# Design review: a minibinder for a CVNH domain-containing protein

Target, a CVNH domain-containing protein: MLRSIALLAGLASAAPASADVDYFDTPSGNINCSVGIDRDMSDVICTIFERTPTLPRPGNCRSSGHTVSMTNRGPVTVECDRPGTSYARPSGPGPQVLQYGERWDIGGILCVSSRKGLECRNESGHGFFLSRAKQVVY

Starting binder: GKAKIFVLSKNDITVHLAVQGDIVQVRITNKKLRKIEAYTIKLDELEEFIETFEDETIKEILKELYEEIKSQ

The predicted pose of the binder on its target:
């Protein structure tokens, strides 16, 4: 009996997630995005570091306007700023850059990098545009 | 250079850390709440960043991944 229980006690459930995750920066390094792709759901989360704020602050946030997110079918969320995050630009951009004119088109999420900014749209027609001068959600 | 990816799941929470030179990208997925968070921070701020979380499962996962990063 106890030996059988000991075999079941080996149920460490720490396993790698099966979802794919990728990251990209815009060429200036001012916008960083994380993309998750799972079987039936994808999402994008983008942070703009330096900007003139143009997004309304959600009422439940002390501060906001750096980070936006959406799934491949859901509306855009304007995220609250997180304590412990400086929002200062990193000293070095990541190695994966979505160059001007390039597209990220996976999992029902389309992001296009241009000299004007980064625009991402999903399957439902929701999306956002991020630039130093302007941040817009739709 | 490619990012080094570290991943651990406990319960309904999965954490990805992508280490790229002096930065780390943190992605936290909670399947039960259908909630996803992502952060880009300096690698040398990671230990303090972990302590800002109230969720003990998130803190536990992040601490384990931080130890794994240090062992590299």
């Amino acid at each position: 009996m106890l030996r059988s229980i000991a075999l079941l006690a080996g149920l460490a459930s720490a396993a790698p997630a099966s979802a794919d995750v990728d990251y990209f920066d815009t060429p200036s390094g001012n916008i960083n995005c994380s993309v998750g792709i799972d079987r039936d759901m994808s999402d994008v989360i983008c942070t703009i570091f330096e900007r003139t704020p143009t997004l309304p602050r959600p009422g439940n946030c002390r501060s906001s306007g750096h980070t936006v997110s959406m799934t491949n079918r859901g509306p855009v969320t304007v995220e609250c700023d997180r304590p412990g995050t400086s929002y200062a630009r990193p000293s070095g951009p990541g190695p994966q850059v979505l160059q001007y004119g390039e597209r990220w088109d996976i999992g029902g999420i389309l992001c296009v990098s241009s000299r004007k900014g980064l625009e991402c749209r999903n399957e439902s027609g929701h999306g956002f545009f991020l630039s130093r001068a302007k941040q817009v959600v739709y | 250079g490619k990012a080094k990816i570290f991943v651990l799941s406990k319960n309904d929470i999965t954490v990805h850390l992508a280490v790229q030179g002096d930065i780390v990208q943190v992605r936290i997925t909670n399947k039960k709440l259908r909630k996803i968070e992502a952060y880009t921070i300096k690698l040398d701020e990671l230990e303090e960043f972990i302590e800002t979380f109230e969720d003990e499962t998130i803190k536990e996962i992040l601490k384990e991944l931080y130890e794994e990063i240090k062992s590299q």

All structures and changes in binding described here are computed, not measured.

## Strand 3 and nearby positions

Predicted affinity for the R27Y variant drops sharply. In the starting design, Arg27 on the binder's strand 3 lies against the target's Val21, hydrogen bonds to Ser34 and forms a salt bridge with Asp43. The variant cannot be placed reliably on the target, plausibly because tyrosine lacks the charge to pair with Asp43.

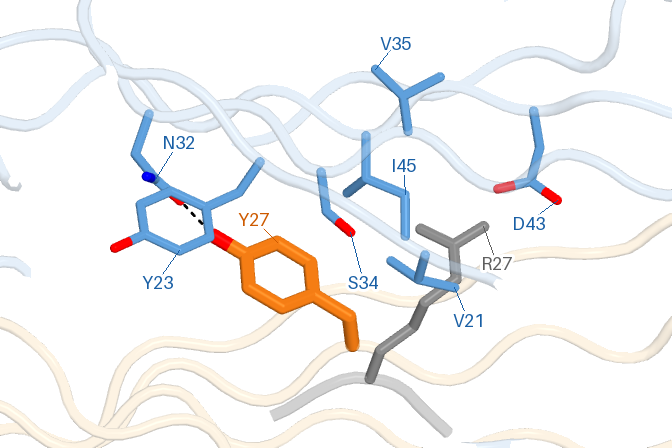
R27Y near the target's Val21, Ser34 and Asp43, with the old side chain gray, the new one orange and target residues blue. Dashes in these pictures mark polar contacts in a single prediction; the discussion ignores those that don't recur across predictions.

D22S, compared with the starting design, is predicted to reduce affinity. The binder's loop residue Asp22 hydrogen bonds to the target's Ser91. Serine is shorter and uncharged and may not sustain that bond, although the variant's binding mode is too uncertain to tell.

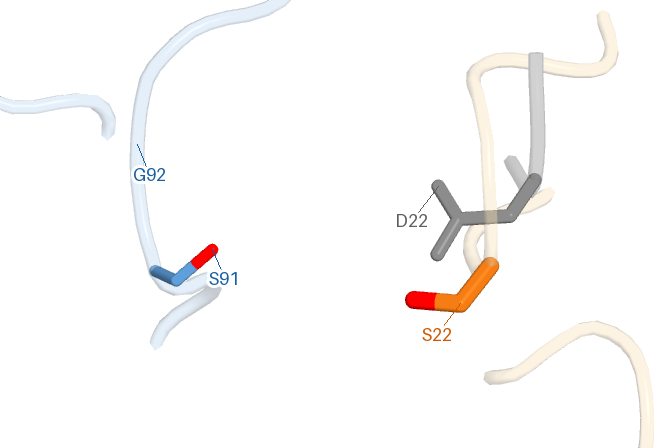
D22S beside the target's Ser91 and Gly92.

If R27N+I36V were made, binding would probably be severely compromised. Asparagine lacks arginine's reach and charge, while valine trims Ile36 on strand 4, which rests against the target's Asp43. Both mutations thus affect the same patch, but no dependable complex emerges and their effects cannot be separated.

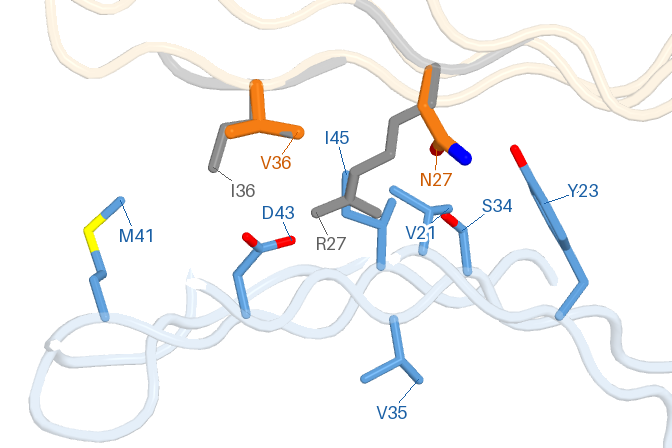
R27N+I36V laid onto the earlier design's pose, near the target's Val21, Ser34, Asp43 and Ile45.

Predicted affinity for the R27S variant falls steeply, again without a trustworthy placement. Small and large neutral replacements now fare alike, which suggests that the site needs arginine's combination of length, positive charge and hydrogen bond donors.

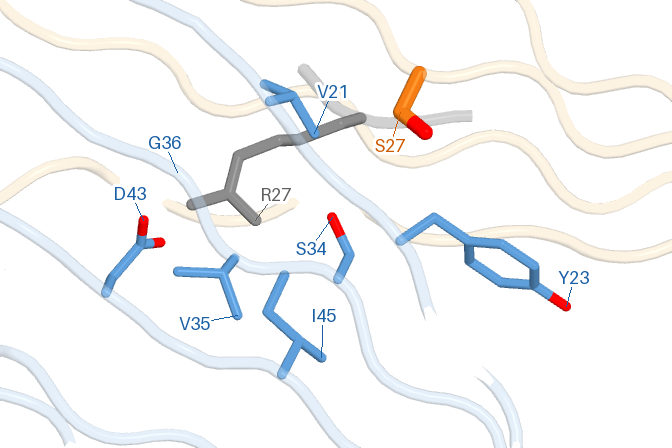
R27S facing the target's Val21, Ser34 and Asp43.

A3R+E37D is predicted to reduce affinity greatly relative to the starting design. The binder's loop residue Ala3 only grazes the target's Pro95, and Glu37 on strand 4 only grazes Ile45. Such light contacts do not explain the loss, and the variant's uncertain pose implicates neither mutation in particular.

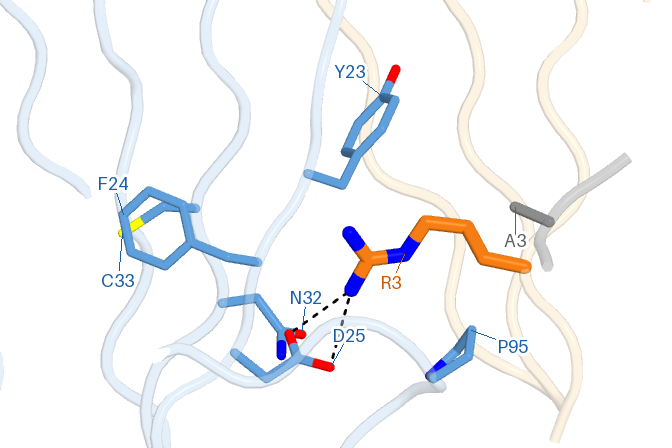
A3R near the target's Tyr23, Asp25 and Pro95.

## Strand 2 and helix 1

If A18F were made, binding would probably be compromised. Ala18, on the binder's strand 2, sits against the target's Tyr23. A rigid phenyl ring may be awkward to fit in this particular design, but there is no reliable model of the complex to confirm it.

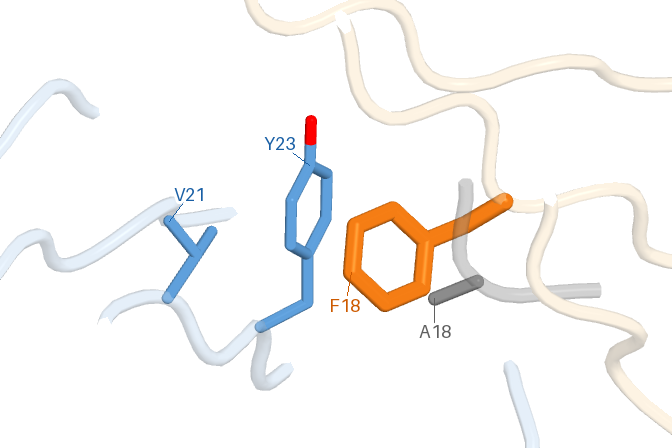
A18F beside the target's Val21 and Tyr23.

Predicted affinity for the A18L variant goes up. Leucine keeps the Tyr23 contact and also reaches the target's Pro95, probably burying more nonpolar surface between the rings. The binder shifts as well: its Gln20 moves from Pro95 to Pro90, Arg27 meets Ile45, and Thr40 exchanges its Asn32 hydrogen bond and Phe49 contact for a backbone bond with Ser86. A18L is carried forward.

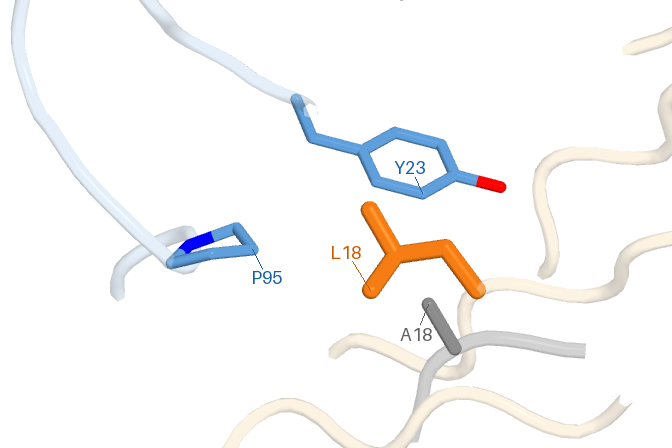
A18L with the target's Tyr23 and Pro95.

E45Q+T52W, compared with the best design so far, is predicted to preserve affinity. Both positions are on the binder's helix 1. Gln45 sits closer to the target's Gly84 than glutamate does, while Trp52 gives up threonine's hydrogen bonds to Arg82 and leans on Pro83. New packing may offset the lost bonds. Neither mutation is kept.

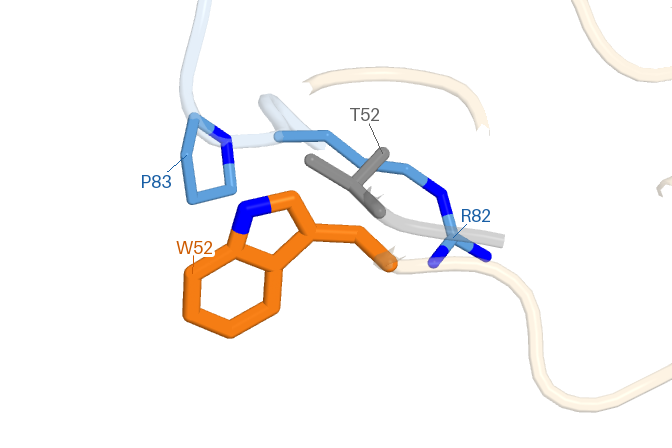
T52W beside the target's Arg82 and Pro83.

## Strand 4 and the rest of the sheet

If A38G were made, binding would probably be greatly improved. Ala38, on the binder's strand 4, presses against the target's Ile45, whereas glycine only brushes Ile45, Thr67 and Glu79. Removing the methyl group may relieve crowding and let the strand settle, though the contacts alone do not account for so large a gain. A38G joins A18L in the best design so far.

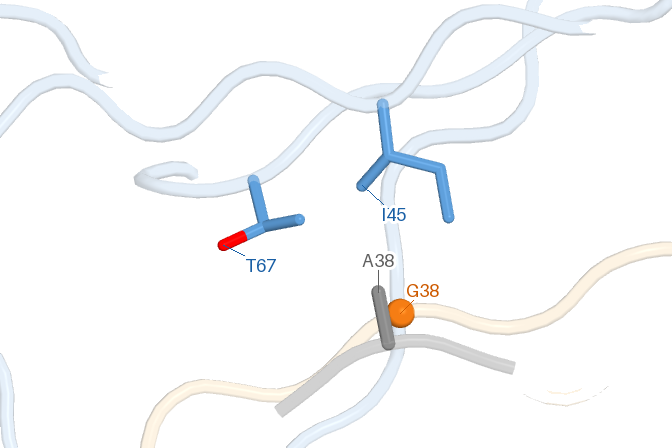
A38G next to the target's Ile45 and Thr67.

Predicted affinity for the L17A+F53V variant goes down sharply. On the binder's strand 2, Ala17 loses leucine's faint contact with the target's Tyr23, and in the loop after helix 1, Val53 hardly reaches the Arg82 that phenylalanine lies against. Binder residues Gln20 and Asp22 gain contacts, while His16, Arg27 and Ile36 lose some. Shrinking these hydrophobic side chains could loosen the interface or the binder's own core, and either mutation may be responsible.

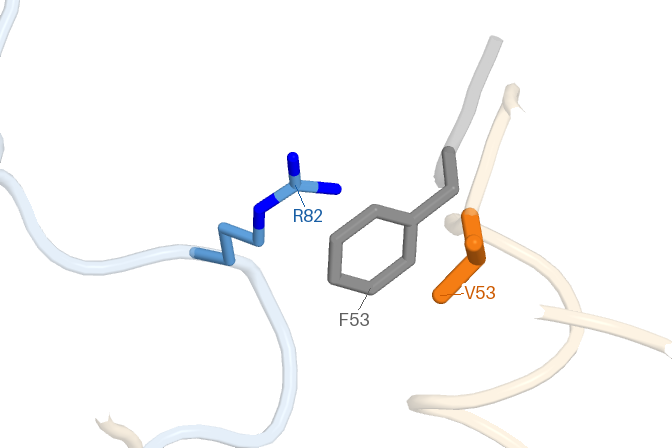
F53V beside the target's Arg82.

T40I, compared with the best design so far, is predicted to leave affinity about the same. Here Thr40 on strand 4 hydrogen bonds to the target's Thr47 and touches Tyr87. Isoleucine instead makes nonpolar contact with Thr47 and Phe49 and keeps the backbone bond to Ser86. The site seems to accept either branched side chain, and threonine stays.

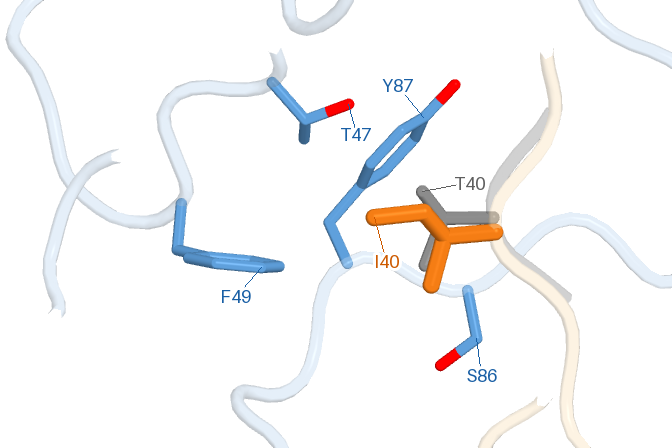
T40I among the target's Thr47, Phe49, Ser86 and Tyr87.

If L18Y were made, binding would probably be largely untouched. Tyrosine retains leucine's contact with the target's Tyr23 but not with Pro95. An aromatic ring therefore can fit, so bulk alone does not explain A18F; the hydroxyl group or the intervening A38G mutation may matter. Leucine stays.

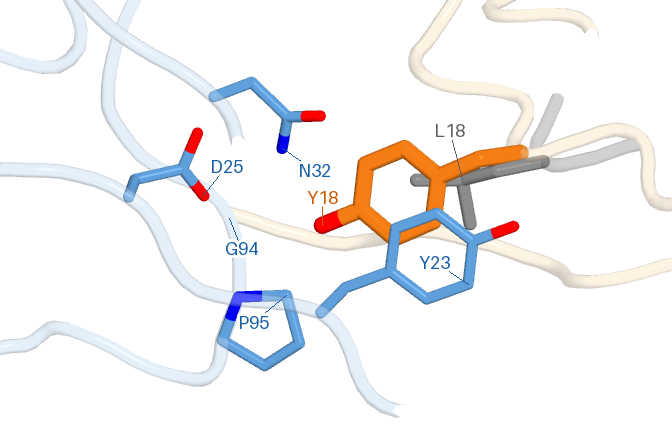
L18Y near the target's Tyr23 and Pro95.

Predicted affinity for the E37K variant drops heavily, and its position on the target is uncertain. The binder's Glu37 lies at the fringe of the target's Ile45, Glu79 and Arg82. Lysine might be repelled by Arg82 or disturb the binder itself. Charge may not be the whole story, since the earlier variant containing E37D also fares badly, albeit alongside A3R.

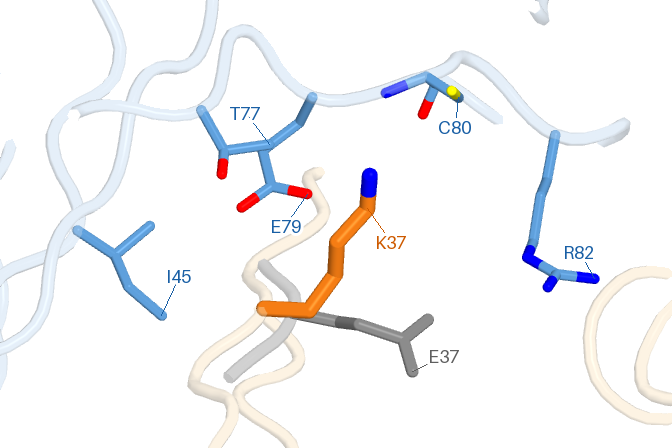
E37K laid onto the earlier design's pose, near the target's Ile45, Glu79 and Arg82.

## The edges of the interface

I23R+E48I, compared with the best design so far, is predicted to enhance affinity. On the binder's strand 3, Arg23 trades isoleucine's contact with the target's Pro90 for a salt bridge with Asp25. On helix 1, Ile48 leaves glutamate's contact with Pro83 and just skims Gly84. The binder also shifts, so that its Ala3 replaces Ile5 against the target's Tyr23 and forms a backbone hydrogen bond there, while Leu18 reaches Val21. Neither mutation can be credited alone, and both are carried forward.

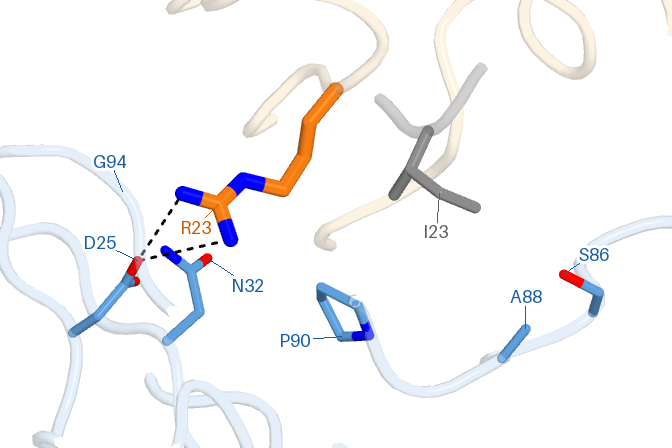
I23R near the target's Asp25 and Pro90.

If I36P were made, binding would probably be compromised. The binder's Ile36 now spans the target's Asp43, Ser69, Met70 and Thr71, whereas proline reaches only Asp43 and Ile45. Proline also suits strands poorly, which may explain why the binder moves: it gains contacts around the target's Ser91 to Pro95 but loses those between its Ala3 and Tyr23.

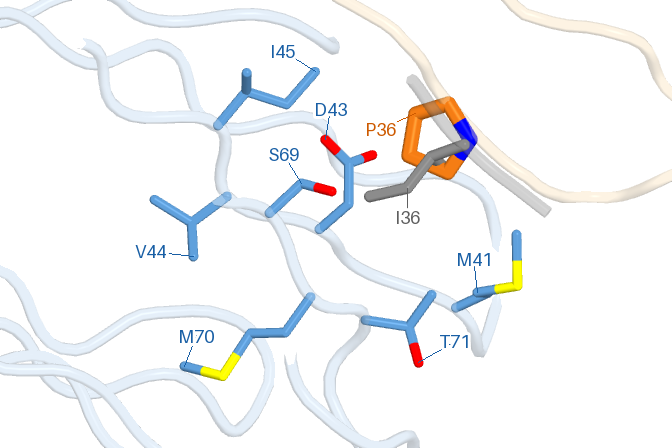
I36P among the target's Asp43, Ile45, Ser69, Met70 and Thr71.

Predicted affinity for the A3P variant goes down greatly, with no dependable binding mode. Proline restricts the backbone and has no amide hydrogen, so it could disrupt the close fit and backbone hydrogen bond between the binder's Ala3 and the target's Tyr23.

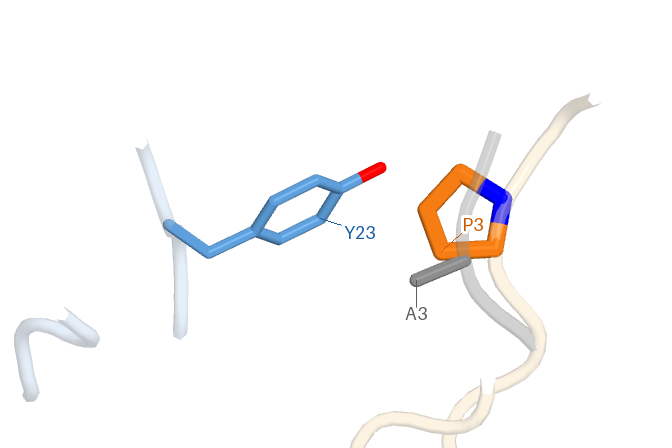
A3P laid onto the earlier design's pose, beside the target's Tyr23.

N11E, compared with the best design so far, is predicted to preserve affinity. Neither side chain at this binder loop position makes lasting contact with the target. The salt bridge from the binder's Arg23 to Asp25 disappears without evident cost, hinting that it is dispensable. The mutation is not kept.

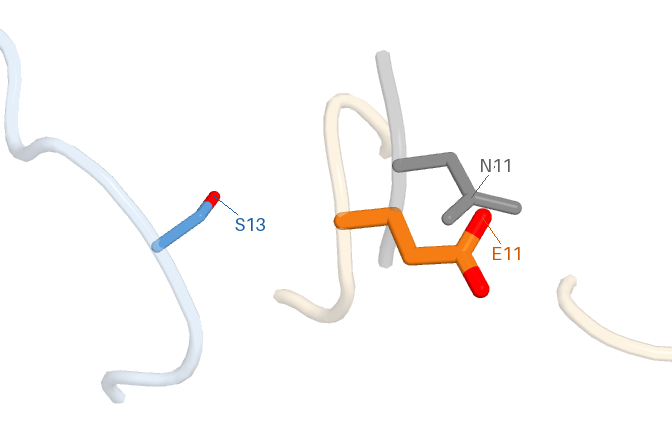
N11E with the target's Ser13.

## What the predictions favor

The best design overall is A18L+I23R+A38G+E48I. Its interface is modelled with confidence, and it is predicted to bind much more strongly than the starting design.

Final binder: GKAKIFVLSKNDITVHLLVQGDRVQVRITNKKLRKIEGYTIKLDELEIFIETFEDETIKEILKELYEEIKSQ

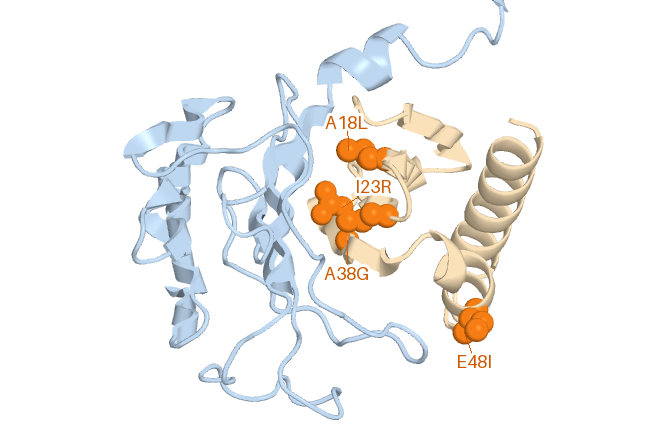
The final complex, with the target pale blue, the binder pale orange and side chains that differ from the start shown as orange spheres.

The predictions favor a binder that lays its sheet against the target's strands, with arginine at position 27 reaching Ser34 and Asp43. Nearby, they favor glycine at 38 over the target's Ile45, isoleucine at 36 against Asp43 and Ser69 to Thr71, and leucine or tyrosine at 18 against Tyr23. Binder position 40 accepts threonine or isoleucine beside Thr47 and Phe49.

Toward the edges, the predictions support keeping the binder's Ala3, Asp22 and Glu37. Arg23 and Ile48 are supported only as a pair, as are Leu17 and Phe53, the latter joining Tyr39, Phe49 and Thr52 around the target's Arg82. Binder positions 11, 45 and 52 appear more tolerant. The changes to avoid are neutral replacements for Arg27, proline at 3 or 36, lysine at 37, and shrinking Leu17 and Phe53 together. Serine at 22 and phenylalanine at 18 are also disfavored, at least in the starting design.